Side-chain swaps in a minibinder against a putative archaeal gamma-glutamylcyclotransferase

The target was a putative gamma-glutamylcyclotransferase from Archaea, or possibly one domain of it.

Target sequence: MLVFVYGTLTEPERVATVLGDEDDAHYEFAGRATLEGLHRIDGRYPTLVPGGSVDGRLLAVGDAGLERLDRYEGVERGLYVRVAVPVTGAAGTASEQCWVYVGDPDRLGVDATWPGEGALRERVRTLVSRSDAVVRNHE

Starting binder sequence: SRDKAAWRLLEAIFDALDAGDPERARRLIRELIERFAGGSPEFQRMLREAGDDLDALEDVTEEIMAVLFPQ

A model of the two together, with the target as the first chain:
């Protein structure tokens, strides 16, 4: 599974802190990428808001690794939501989507509004679909 | 490493919060402040004000995490 990261998880030492030393949490950086259709804004932690683009990295993880990333990003606590975004430019055709974390603006202290109704995850999913947001793998 | 020890303690705190165990969470948050945040009087006050409120304890933990693992 691929995850597009754009904050502290782009740093190898941080990923090693979160995922390293765990027998069941294998991971690999899979190259640089650009997420088009969302851009980074910084609050308590970085998040994404509609429009523009952001440079980052692709991180390959298994199921156990994804669970640990969800814990780090506070998904169960509602700090970030995890949504699927299409990927282009990747070598091979097996992976057509990657995961992206989007932080709750209120929890992170940023002045941003996601259009639509419902919980943050649904608003983000809808916007990603309607705006043709995409991750372009550089390698 | 120091960062790994701090992260493992944060994981234990979130485990206690998820289990609905405010007494364990408070004990572990106090340990986090003493070992990794220099015994910060501000964080100690925030912890006292949070009491056994699980949402407030989560907020304190996230404030400390932001200092220990800055973006």
């Amino acid at each position: 599974m691929l995850v597009f990261v754009y904050g502290t998880l782009t740093e190898p030492e941080r990923v090693a802190t979160v995922l390293g030393d765990e027998d069941d949490a294998h991971y690999e950086f899979a190259g640089r990428a650009t997420l088009e259709g969302l851009h980074r804004i910084d609050g308590r932690y970085p998040t994404l808001v509609p429009g523009g683009s952001v440079d980052g990295r692709l991180l390959a993880v298994g199921d156990a690794g994804l669970e640990r990333l969800d814990r780090y990003e506070g998904v169960e606590r509602g700090l970030y939501v995890r949504v699927a975004v299409p990927v282009t430019g990747a070598a091979g055709t097996a992976s057509e989507q990657c995961w992206v974390y989007v932080g709750d603006p209120d929890r992170l202290g940023v002045d941003a509004t996601w259009p639509g109704e419902g919980a943050l995850r649904e608003r983000v999913r809808t916007l990603v679909s309607r705006s043709d947001a995409v991750v372009r793998n550089h390698e | 490493s120091r960062d790994k020890a701090a992260w493992r303690l944060l994981e234990a705190i979130f485990d206690a919060l998820d289990a609905g165990d405010p007494e364990r969470a408070r004990r572990l948050i106090r340990e986090l402040i003493e070992r990794f945040a220099g015994g910060s009087p501000e964080f100690q006050r925030m912890l006292r004000e949070a009491g056994d409120d699980l949402d407030a304890l989560e907020d304190v933990t996230e404030e400390i995490m932001a200092v220990l693992f800055p973006q």

All structures and effects on binding described here were computed, and none was measured.

The first variant, D3->E in helix 1 of the binder, left predicted binding essentially unchanged, so the starting design remained the reference. D3 had only grazed target T17. The longer glutamate lay against T17, hydrogen-bonded to it and formed a salt bridge with target R14, while binder E11 gained one with target R71. However, E3 also approached target E13, and repulsion between these acids may have offset the gains.

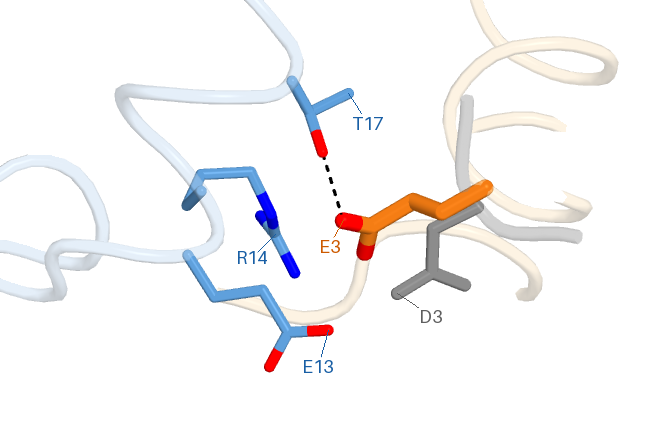
D3->E beside target E13, R14 and T17, with the old side chain in gray, the new one in orange and target residues in blue. Only one of the repeated predictions is pictured each time, with dashes for its possible hydrogen bonds; the description keeps to bonds found in a majority of the models.

F14->D, further along helix 1, was disfavored by the calculation. The phenyl ring had rested against target R77, whereas the variant could not be placed reliably on the target. Although aspartate can pair with arginine, its charge apparently did not make up for the lost ring.

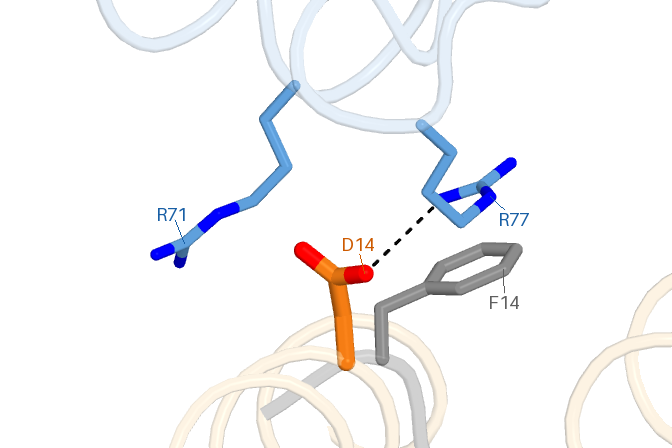
F14->D with target R71 and R77.

With F69->Y, in the binder's C-terminal loop, the modelled interface deteriorated. F69 had lain against target R14, and the tyrosine variant had no well-defined binding position. The added hydroxyl may have lacked room or a hydrogen-bonding partner.

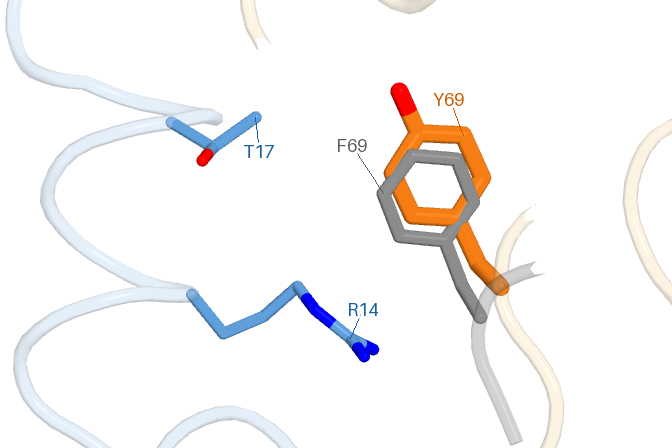
F69->Y with target R14 and T17.

M65->V in helix 4 gave a much poorer predicted binder. Methionine had reached the ring of target Y72, but with valine the arrangement of the complex became uncertain. A short, beta-branched side chain probably could not span that distance, and it also suits a helix less well.

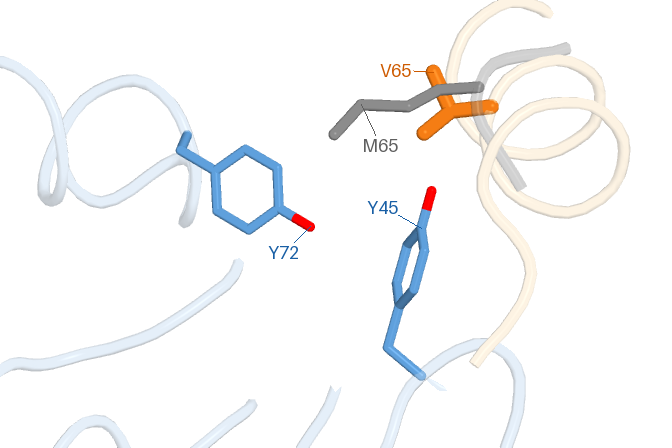
M65->V with target Y45 and Y72.

The calculation was indifferent to E23->A in helix 2, and the swap was not kept. Neither residue made lasting contact with the target. The salt bridge from binder E11 to target R71 appeared again, without evident benefit.

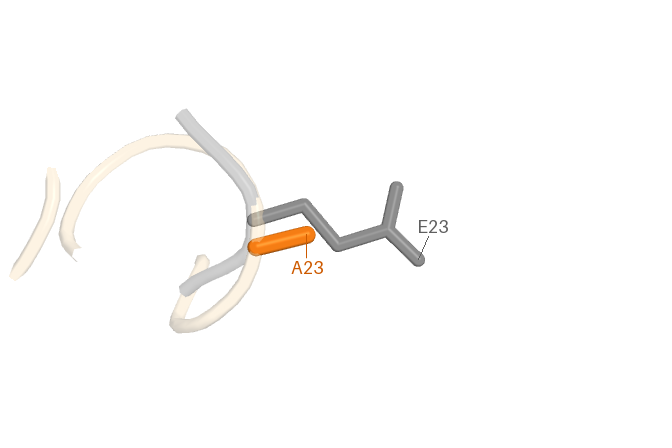
E23->A, with no target residue near enough to be drawn.

M65->G was a poorer predicted binder than the reference. It removed the helix 4 side chain that had met target Y72, and no dependable complex emerged. Both swaps at this position suggested a need for methionine's nonpolar reach, although the contacts did not explain why glycine cost less than valine.

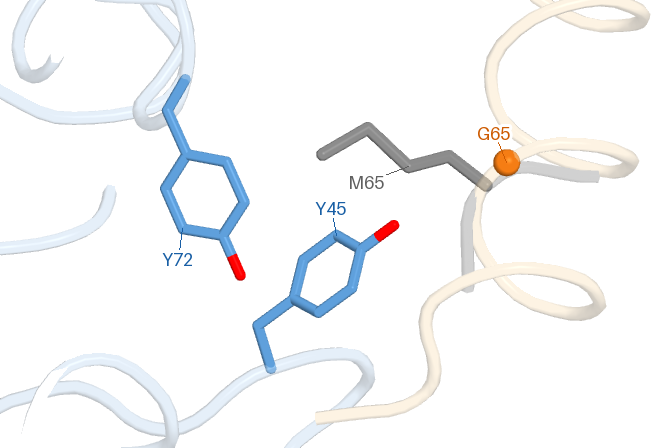
M65->G with target Y45 and Y72.

D59->E, also in helix 4, made no appreciable difference to the calculation and was set aside. Aspartate had no persistent partner on the target, and glutamate only brushed target R44, forming no salt bridge. Elsewhere, binder Q71 lost its hydrogen bond to target T8 at no apparent cost.

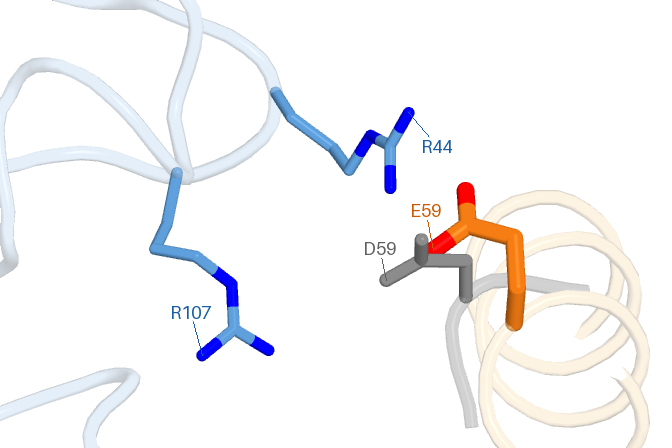
D59->E with target R44 and R107.

The modelled interface deteriorated sharply with E62->K in helix 4. E62 had formed salt bridges with target R77 and R107, and the lysine variant found no convincing position. Placing a positive charge between these arginines presumably turned attraction into repulsion.

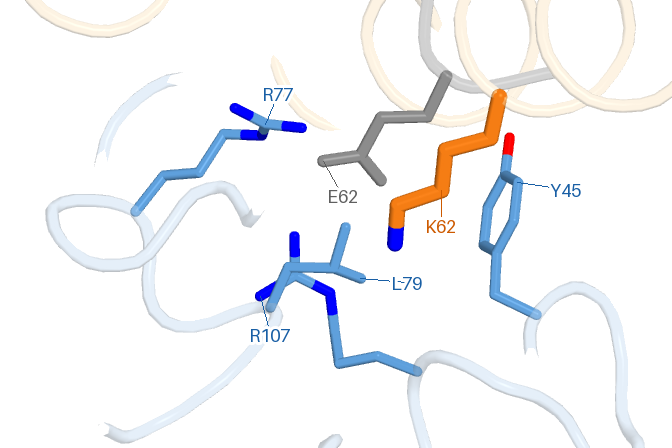
E62->K with target Y45, R77, L79 and R107.

W7->S in helix 1 was strongly disfavored by the calculation. The broad indole ring had covered target T17 and Y72, and with serine the binder's placement was unresolved. A small polar residue probably left too much of this surface uncovered.

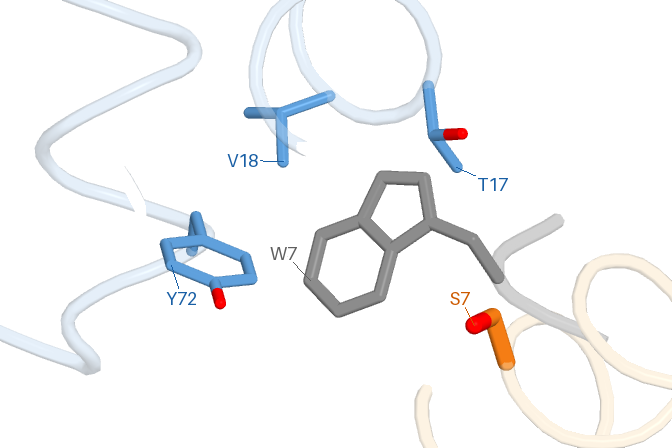
W7->S with target T17, V18 and Y72.

F14->S, in the same helix, made a poorer predicted binder. Without the ring that had lain along target R77, the model of the complex was again unreliable. Since neutral serine and acidic aspartate both fell short, the loss of a broad nonpolar face was the likeliest shared cause.

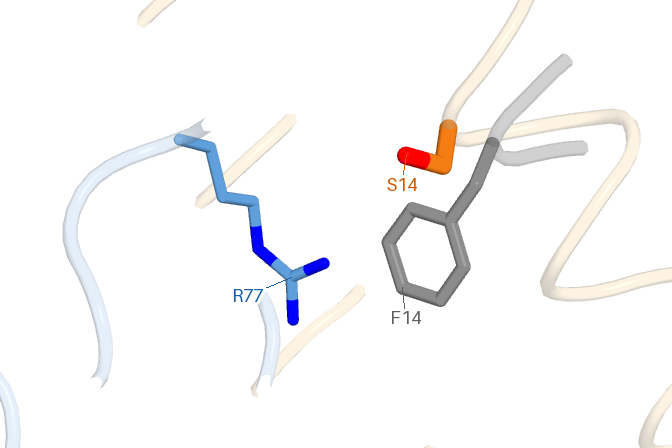
F14->S with target R77.

Predicted binding held level with E58->S in helix 4, which was not adopted. E58 had leaned on target R77 and formed salt bridges with it and target R107, whereas serine kept only a glancing contact with R77. Binder E62 now settled against that arginine, perhaps compensating for the loss.

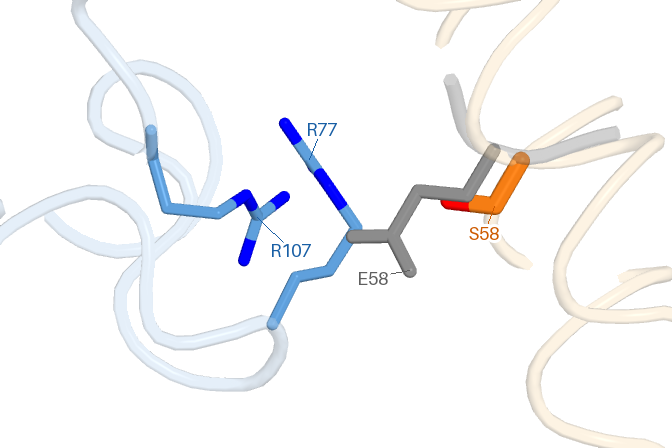
E58->S with target R77 and R107.

E62->I was neither favored nor disfavored, and the reference stayed as it was. Isoleucine gave up the salt bridges to target R77 and R107 for faint contacts with target R44, L79 and R107, and binder Q71 lost its hydrogen bond to target T8. Read alongside the lysine variant, this suggested that position 62 could do without a negative charge, at least with binder E58 nearby, but could not accept a positive one.

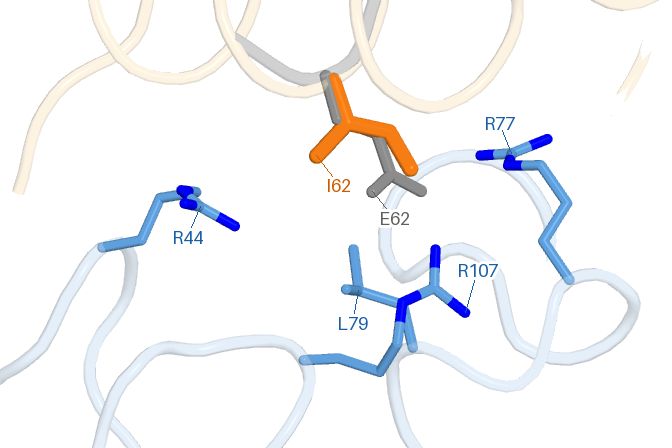
E62->I with target R44, R77, L79 and R107.

Q71->N, at the binder's C-terminus, produced a comparable predicted binder and was not carried forward. Glutamine had hydrogen-bonded to target T8 and rested on T8, Y45 and P46. The shorter amide kept Y45 and P46 but bonded to the backbone of target R44 instead. Binder E11 and E62 gained salt bridges with target R71 and R44, respectively, yet the rearrangement seemed to amount to an even trade.

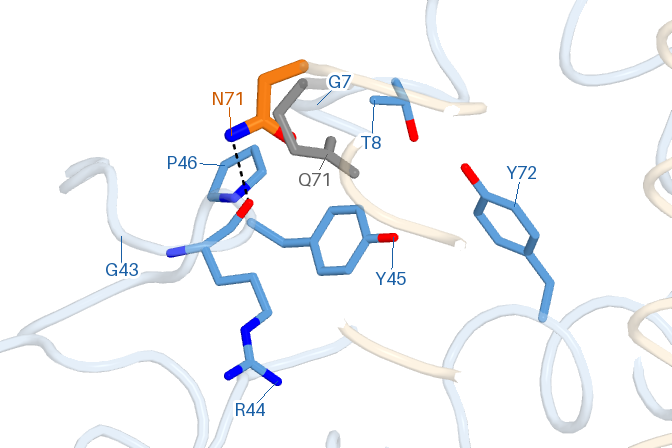
Q71->N with target G7, T8, G43, R44, Y45, P46 and Y72.

A far poorer predicted binder resulted from W7->A. A methyl group replaced the helix 1 indole that had spanned target T17 and Y72, and the complex could not be modelled with any certainty. As alanine is nonpolar and favors helices, this result and that for serine pointed to lost bulk as the cause.

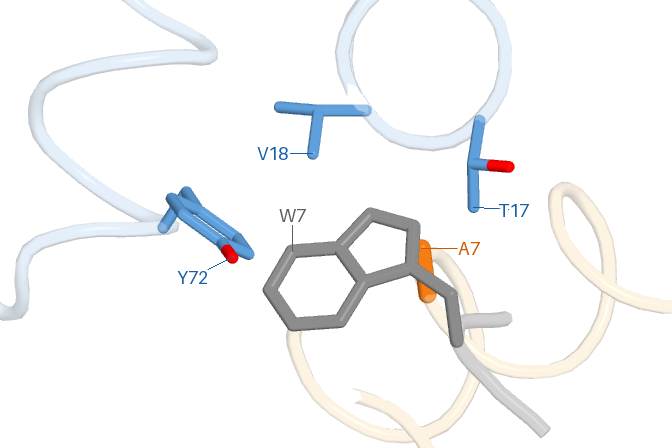
W7->A with target T17, V18 and Y72.

W7->F was disfavored by the calculation, though less severely than the small residues. Even with an aromatic ring in this position, the binder had no secure placement. Phenylalanine may have supplied only part of the surface that tryptophan offered to target T17 and Y72.

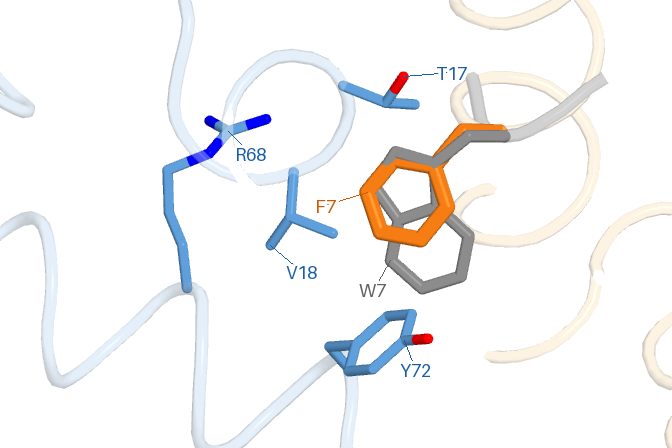
W7->F with target T17, V18, R68 and Y72.

With A66->F in helix 4, the modelled interface improved greatly, and this variant became the reference. Alanine had touched target R44 and hydrogen-bonded through its backbone to target Y45. The phenyl ring lay against both residues, probably filling space that the methyl group had left empty. The backbone bond to Y45 now came from binder F69, and binder E11 formed its salt bridge with target R71. Binder Q71 also moved away from target T8 and onto target D42.

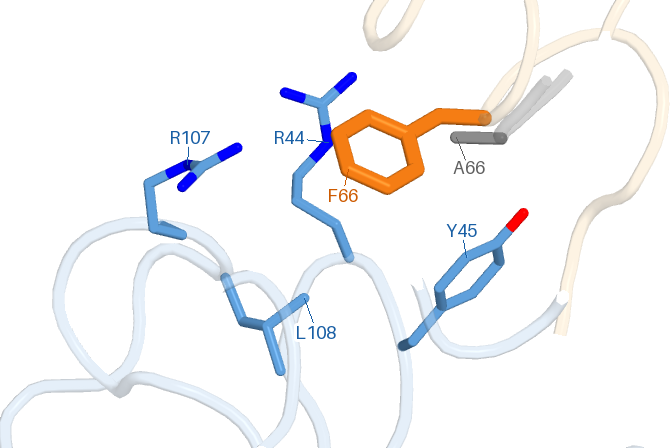
A66->F with target R44, Y45, R107 and L108.

Q71->R, made on the reference carrying F66, was strongly favored by the calculation and was retained. The terminal glutamine had rested on target D42, Y45 and P46 and hydrogen-bonded to the backbone of target G43. Arginine kept Y45 and P46, extended along target Y72, hydrogen-bonded to that residue's backbone and formed a salt bridge with target E73. Its own backbone bonded to that of target T8, while binder P70 and M65 gained backbone hydrogen bonds to target T8 and Y45, respectively. Length and positive charge together probably anchored the tail in a way the neutral amides had not.

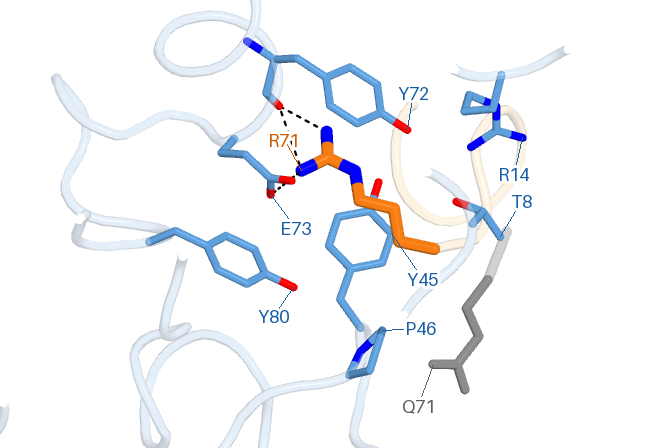
Q71->R with target T8, R14, Y45, P46, Y72, E73 and Y80.

The best design overall was therefore A66->F/Q71->R, a much better predicted binder than the starting design, with a confidently modelled interface.

Final binder sequence: SRDKAAWRLLEAIFDALDAGDPERARRLIRELIERFAGGSPEFQRMLREAGDDLDALEDVTEEIMFVLFPR

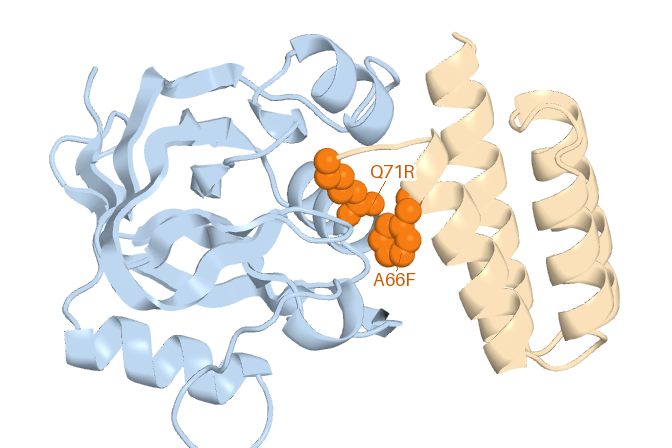
The whole final complex, with the target in pale blue, the binder in pale orange and the side chains that differ from the start as orange spheres.

Taken together, the predictions favored large side chains lying against the target's tyrosines and arginines. In helix 1 of the binder, these were tryptophan at position 7 against target Y72 and phenylalanine at 14 against target R77. In helix 4, they were methionine at 65, which finally rested on target Y45, and phenylalanine at 66 against target R44, Y45 and L108. The tail was best served by phenylalanine at 69 against target R14 and arginine at 71 reaching target E73, although that arginine was tested only alongside F66.

Binder acids at 11, 15, 58, 62 and 63 complemented the target's arginines, but those at 58 and 62 were individually replaceable by the neutral residues tried, and the swaps at 3, 23 and 59 offered no predicted gain. The changes to avoid, according to the calculation, were smaller side chains at 7, 14 or 65, a hydroxyl on the ring at 69, and a positive charge at 62 between target R77 and R107.